Client: The target is a DNA-binding protein from Bacillota: MYKHILNLLDKGDIEYKSFKHEPVLDYKKAKKVRERFNFEGVESKSLFIKSKSGKYYVFVTVKGTRLDSKKMKKLLGEKVSIASGKELTEKTDCIPGCAAPFGYSKEITLIIDKNIFSYDKFVFSPAKPEITIEIRTKDIKKILDVSENKIIYY

The starting minibinder is: GSELEAVVNALIDEIAAEVRENDPDIDDDDLFEQVVINLQDELARNPPYFREKAEEEEGLSDEDDIRELFVKWVRERLGR

Modelled complex:
Amino acid sequence: MYKHILNLLDKGDIEYKSFKHEPVLDYKKAKKVRERFNFEGVESKSLFIKSKSGKYYVFVTVKGTRLDSKKMKKLLGEKVSIASGKELTEKTDCIPGCAAPFGYSKEITLIIDKNIFSYDKFVFSPAKPEITIEIRTKDIKKILDVSENKIIYY
Amino acid sequence: GSELEAVVNALIDEIAAEVRENDPDIDDDDLFEQVVINLQDELARNPPYFREKAEEEEGLSDEDDIRELFVKWVRERLGR
């Protein structure tokens, strides 16, 4: 997954900053890394969700956002739940707690929270706990344009 | 009654209060579904703590069993 995400950044001609650090798999370490590097961008939040019919999605939003079950049900036409860490590992190359916003196989639909675009810069994990990437938020659309995934806006 | 149950109940109360503030007319089924999904989101943010406490205090190590226990607590806390 990491290399695929880098390929998407290159294919989209995206300027990005890459920061190497200790592995981050919990909230306490994430705070330490953000404080040390003084990340400017809003921190991404990616939720691996499963619909009642068994379809998988990744909801890409910002830290602090709570998924609105009723809004998502209206958007998708059925109920969803948060997929387990086991399901995340089995269906993707992501480590539990380190879900990336991009780089998934094409059968996974990306649900993009439009609120992301109210921020100037976007900080995310490229599915590697020891790496953080920062991009201009507007460049997310370029990444989506070169991605094969179906895109739904939330 | 354990440390884990107290922490999870505090989260349930916090989430439910926030949901009701944003949607005062929300019905009970929608509230339950919203609290459950938001609680699952919260648990995913801090898996070492919840996994350790679930094993120590409840004897649970299977993620599905832990998630079922938390749904049970939501049901009990919301009067379902």
């Amino acid at each position: 997954m990491y290399k695929h995400i880098l390929n998407l950044l290159d294919k989209g001609d995206i300027e990005y900053k890459s920061f190497k650090h200790e592995p981050v798999l919990d909230y306490k370490k994430a705070k330490k890394v953000r404080e040390r590097f003084n990340f400017e961008g809003v921190e991404s939040k990616s939720l691996f969700i499963k619909s009642k019919s068994g379809k998988y999605y990744v909801f890409v939003t910002v830290k602090g956002t709570r998924l609105d079950s009723k809004k998502m049900k209206k958007l998708l036409g059925e109920k969803v739940s948060i997929a387990s860490g086991k399901e995340l590992t089995e269906k993707t190359d992501c480590i539990p707690g380190c879900a990336a916003p991009f780089g998934y196989s094409k059968e996974i639909t990306l649900i993009i929270d439009k609120n992301i675009f109210s921020y100037d810069k976007f900080v995310f994990s490229p599915a590697k706990p020891e790496i953080t990437i920062e991009i201009r938020t507007k460049d997310i659309k370029k990444i989506l344009d070169v991605s094969e995934n179906k895109i739904i806006y939330y | 009654g354990s440390e884990l149950e107290a922490v999870v109940n505090a989260l349930i109360d916090e989430i439910a209060a926030e949901v009701r503030e944003n949607d005062p007319d929300i019905d009970d089924d929608d509230l339950f579904e919203q609290v459950v999904i938001n609680l699952q989101d919260e648990l995913a943010r801090n898996p070492p703590y919840f996994r350790e406490k679930a094993e120590e205090e409840e004897g649970l190590s299977d993620e599905d069993d832990i998630r079922e226990l938390f749904v049970k607590w939501v049901r009990e806390r919301l009067g379902r």

Consultant: Every structure here, and every gain, loss or tie, is a computed estimate rather than a measurement.

Client: What do E33D and Q34N do in the first trial?

Consultant: Predicted affinity is higher, and this becomes the current lead. Both changes shorten side chains on binder helix 2. D33 keeps the salt bridge to target K79. Q34 hydrogen-bonded to the target backbone at L67 and S69, whereas N34 concentrates on S69, bonding through both its side chain and backbone. That closer fit may help, though this trial cannot separate the changes.

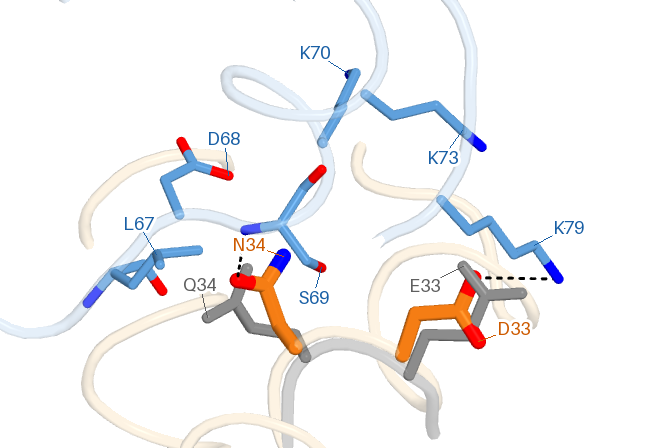
Q34N and E33D near target S69 and K79, with old side chains gray, new ones orange and target residues blue. Throughout, dashed lines are the polar contacts of just the one model drawn; a bond that most other predictions lack is treated as absent in the text.

Client: What about R45E, further along helix 2?

Consultant: Predicted affinity is essentially unchanged, so the current lead stays. Arginine hydrogen-bonded to target Y27 but sat near the positive target K45. Glutamate only grazes both, so relief from repulsion may offset the lost contact.

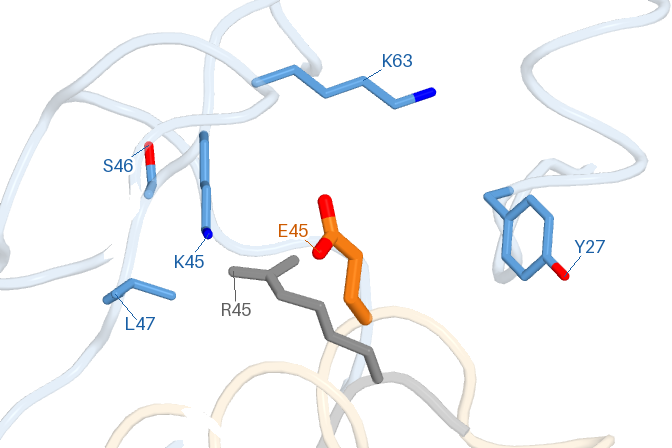
R45E near target Y27 and K45.

Client: And N34R with N38M?

Consultant: The pair underperforms badly in silico. The asparagines bonded to target S69 and the backbone of target L67. The variant cannot be placed reliably, so its contacts are unknown, but losing those anchors is a plausible cause.

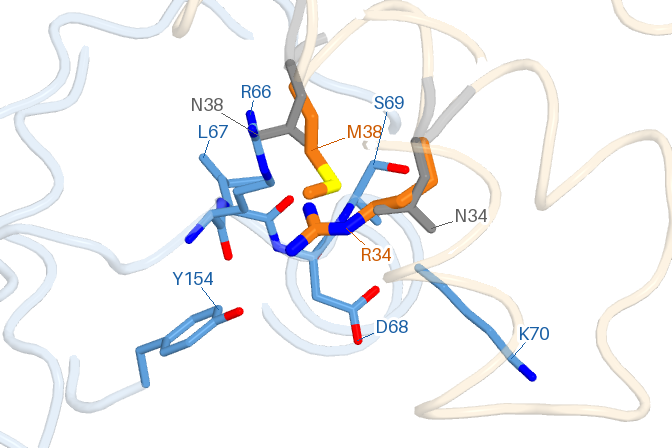
N34R and N38M, laid onto the earlier design's pose, near target L67 and S69.

Client: How do E18W and I37F fare?

Consultant: They are expected to reduce affinity sharply. On helix 1, W18 trades a salt bridge with target R66 for nonpolar contact. F37 keeps isoleucine's hold on target L67, V80, S81 and I82 and also reaches I49 and S69. The lost charge or crowding by the ring could be responsible.

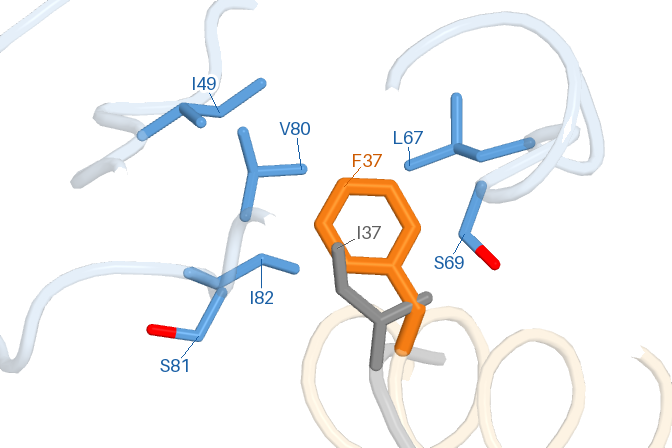
I37F among target I49, L67, V80 and I82.

Client: What happens with N34D and R67Y?

Consultant: Predicted affinity is much lower. D34 still bonds to target S69 but puts a negative charge beside target D68. On helix 4, tyrosine loses arginine's hydrogen bonds to the target backbone at I82 and A83. Either could be costly.

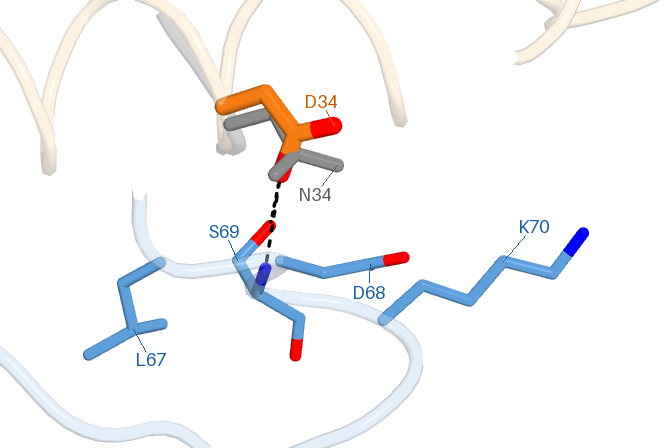
N34D beside target D68 and S69.

Client: And Y49F, on helix 3?

Consultant: It performs about equally in silico and is not kept. Neither ring makes lasting contact with the target, so the hydroxyl seems dispensable.

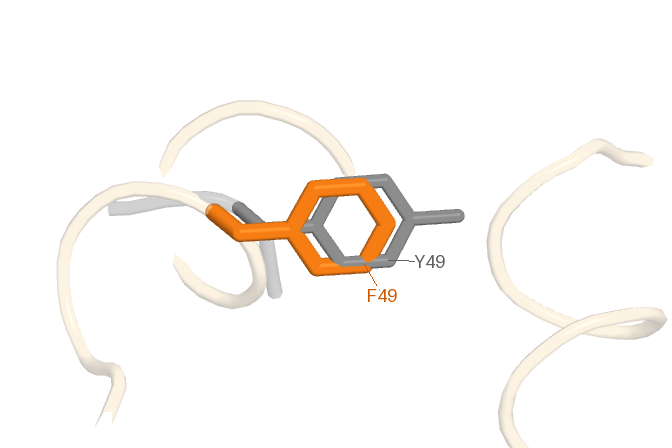
Y49F, with no target residue close enough to draw.

Client: What comes of I15T with R67N?

Consultant: This variant underperforms in silico. T15 hydrogen-bonds to target R66, which isoleucine leaned against. N67 is presumably too short to replace arginine's bonds to the target backbone at I82 and A83, though the blame may be shared.

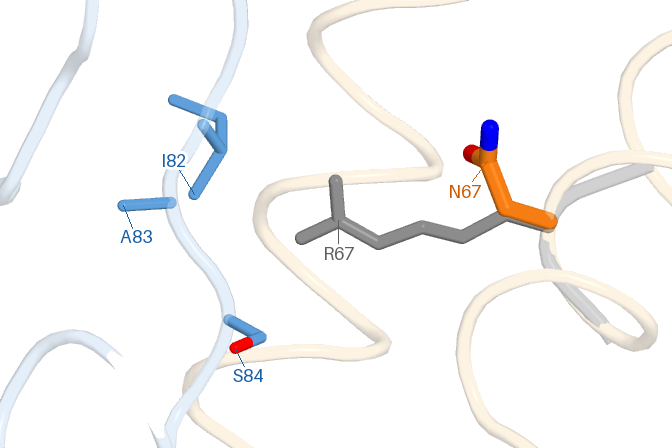
R67N near target I82, A83 and S84.

Client: What does N34K do alone?

Consultant: It is expected to reduce affinity greatly. Lysine gains a salt bridge to target D68 but gives up the hydrogen bonds with target S69. The site appears to value a short, well-placed amide over opposite charge.

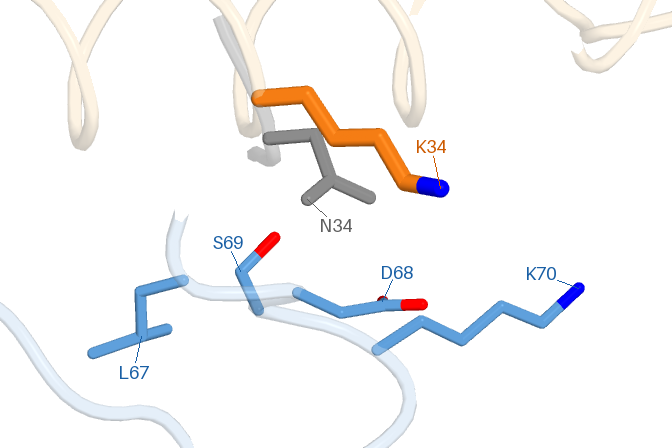
N34K beside target D68 and S69.

Client: How about D23S and D41E?

Consultant: Predicted affinity is far lower. S23, in a binder loop, drops the salt bridge to target K70. E41 keeps its bridge to target K45, but its extra length may nudge helix 2, since binder N34 loses its backbone bond to target S69. Neither change is isolated.

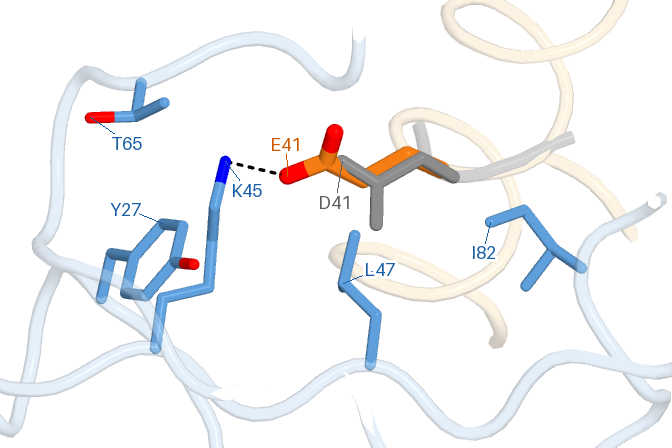
D41E near target K45, L47 and I82.

Client: And D30E?

Consultant: Predicted affinity holds about level, and the current lead stays. The salt bridge moves from target K73 to K70, apparently an even trade.

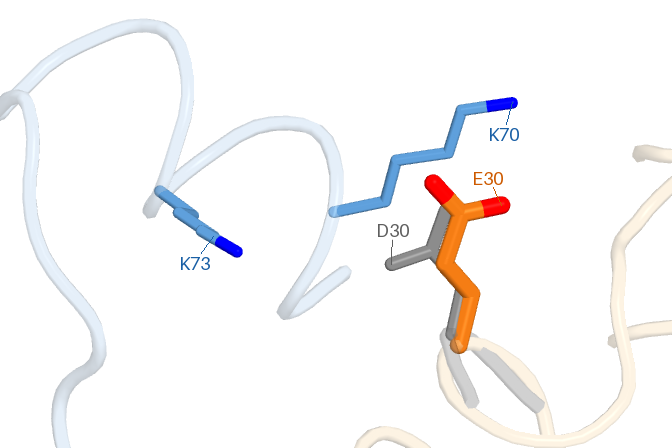
D30E near target K70 and K73.

Client: What about D41A?

Consultant: It outperforms in silico and becomes the current lead. Alanine gives up the salt bridge to target K45 but stays against target L47 and I82. Binder A44 gains a backbone hydrogen bond with target G97, and binder R45 reaches target L47. A small nonpolar group probably suits those greasy neighbors better than a carboxylate, which must shed water to sit there.

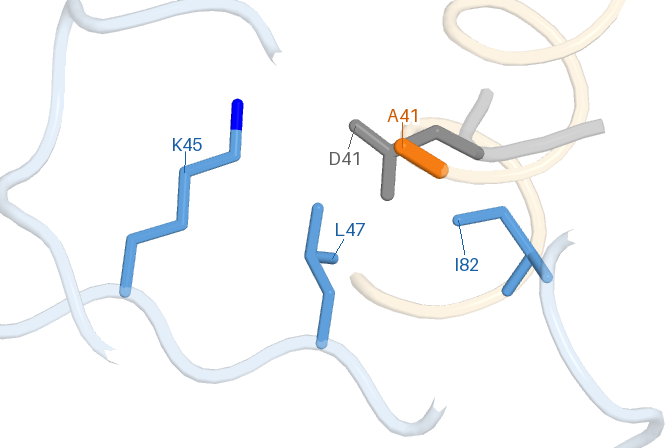
D41A beside target K45, L47 and I82.

Client: How do E14W and I37M compare with that?

Consultant: They underperform by a wide margin in silico. W14 loses glutamate's salt bridge and merely brushes target R66. M37 trades contact with target S81 for S69, and binder N46 lets go of target Y27. Either change could be at fault.

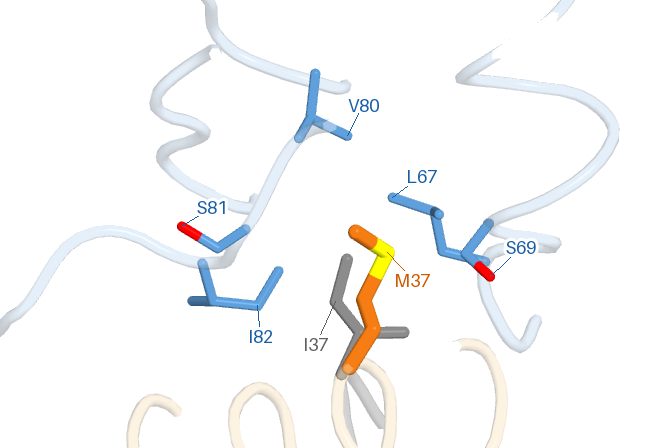
I37M among target L67, S69, V80 and I82.

Client: And I37M paired with E42Y?

Consultant: Predicted affinity is much lower. M37 keeps isoleucine's partners, and Y42 rests on target Y27, which glutamate hardly reached. The contacts don't explain the drop. Since both methionine variants fare poorly, position 37 may prefer a rigid, branched side chain, but it is never changed alone.

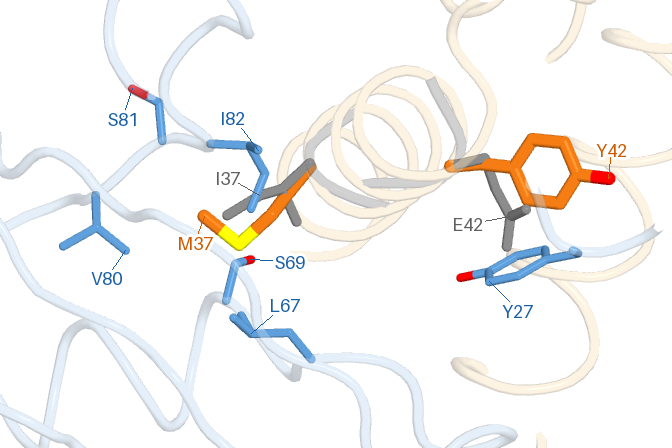
I37M and E42Y near target L67, I82 and Y27.

Client: What does E42D give?

Consultant: It is expected to reduce affinity. Glutamate skimmed target Y27, while aspartate forms a salt bridge with target R66, and binder E14 loses its close fit against that arginine. The new bridge may disturb a better arrangement.

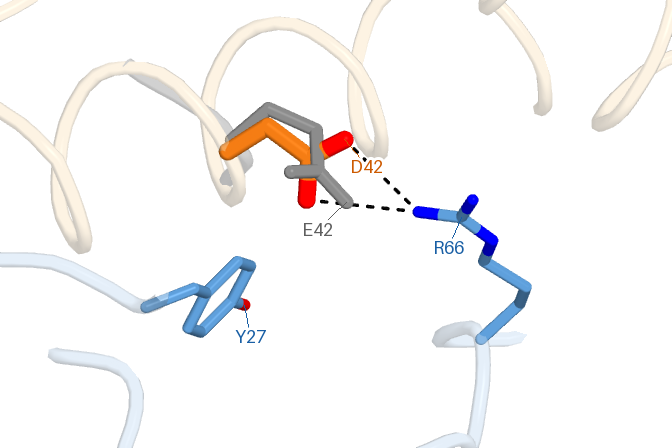
E42D near target Y27 and R66.

Client: Next, D23E with E63I?

Consultant: In silico, they underperform heavily. E23 preserves the salt bridge to target K70. On helix 4, I63 loses glutamate's contact with target S84 and its hydrogen bond to the backbone of target G85. That loss is the likelier cause, though it is not isolated.

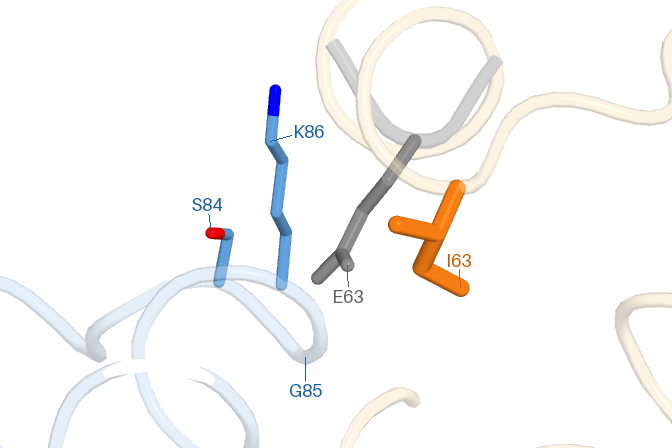
E63I near target S84, G85 and K86.

Client: What about E18R and N38V?

Consultant: Predicted affinity is lower. R18 replaces a salt bridge to target R66 with like charges side by side. V38 still touches that arginine but cannot hydrogen-bond to the backbone of target L67. Both plausibly contribute.

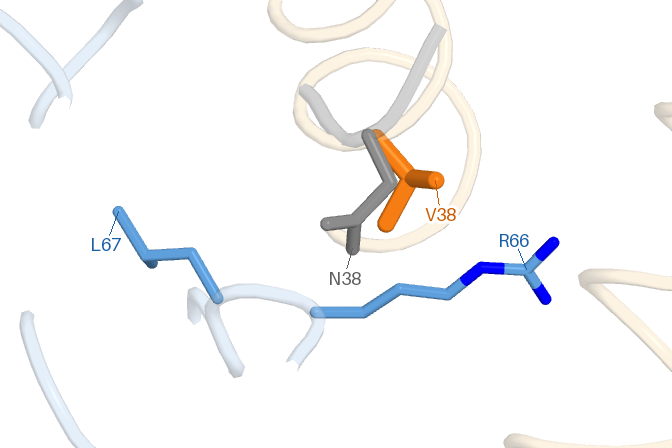
N38V beside target R66 and L67.

Client: And N38M by itself?

Consultant: It is expected to reduce affinity steeply. Methionine stays against target R66 but loses the bond to the target L67 backbone, while binder E14 and I15 lose their snug contact with R66. Like the valine variant, this suggests that position 38 needs its amide.

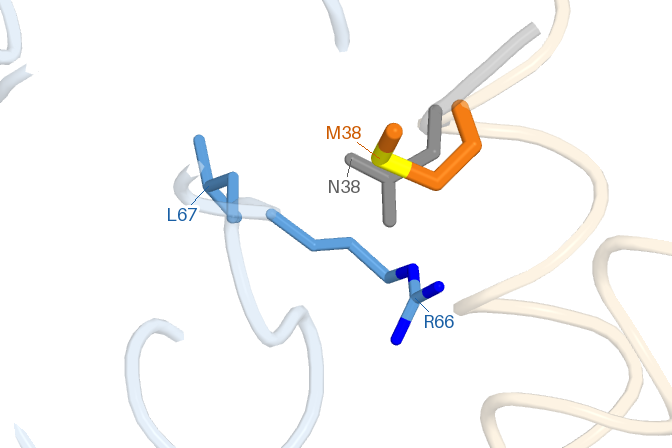
N38M beside target R66 and L67.

Client: What if N34Q restores the original glutamine?

Consultant: It underperforms the current lead in silico. Glutamine hydrogen-bonds to target D68 and S69, but the bond from the binder's own backbone to S69 disappears. The shorter asparagine probably lets the helix sit closer, which supports a role for Q34N in the first trial.

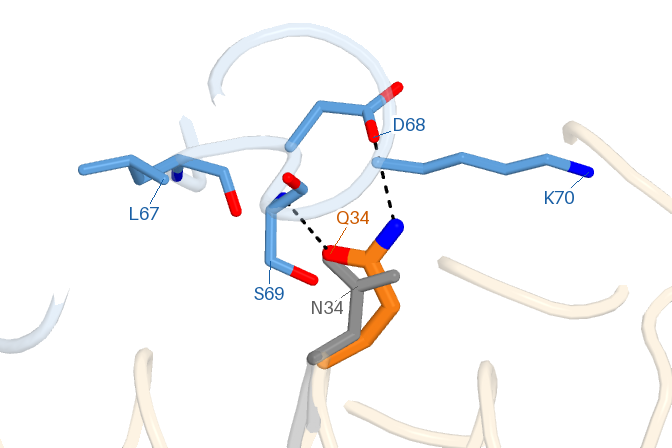
N34Q beside target D68 and S69.

Client: And P48H, on helix 3?

Consultant: Predicted affinity is about the same, so it is not kept. Histidine rests against target L25 just as proline did.

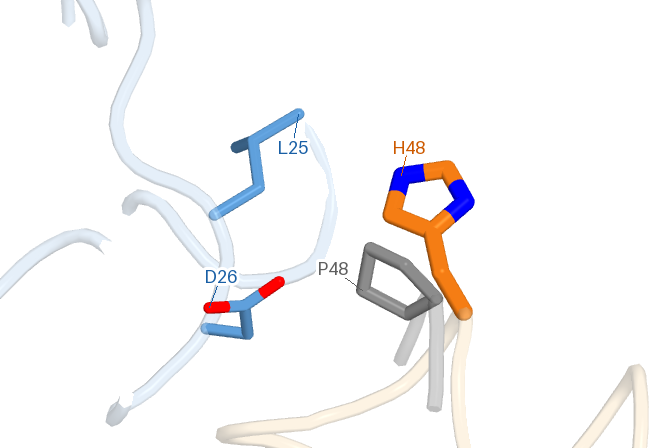
P48H near target L25 and D26.

Client: Which design comes out best overall?

Consultant: The one carrying E33D, Q34N and D41A, which has a confidently modelled interface and far higher predicted affinity than the start: GSELEAVVNALIDEIAAEVRENDPDIDDDDLFDNVVINLQAELARNPPYFREKAEEEEGLSDEDDIRELFVKWVRERLGR

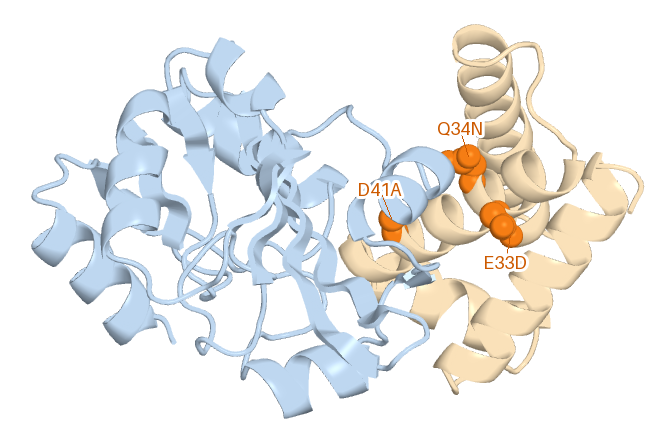
The final complex, with the target pale blue, the binder pale orange and side chains that differ from the start as orange spheres.

Client: What does this target want from a binder?

Consultant: The predictions favor a close-fitting helix 2, with short amides at binder positions 34 and 38 bonding to target S69 and the L67 backbone. They favor a small nonpolar residue at 41, against target L47 and I82. Single changes support all three preferences.

On evidence from paired changes, they also favor binder I37 in the hydrophobic patch of target L67, V80 and I82, and binder E63 and R67 reaching the target backbone between I82 and G85. The best design also sets acidic side chains at binder positions 14, 18, 23 and 33 against target R66, K70 and K79. Binder positions 30, 45, 48 and 49 tolerate the substitutions tried.

The predictions disfavor long or charged residues at 34, hydrophobic ones at 38, acids at 41 and, less certainly, larger or more flexible ones at 37. An extra salt bridge is no guarantee of higher predicted affinity, especially when it costs hydrogen bonds to the target's backbone.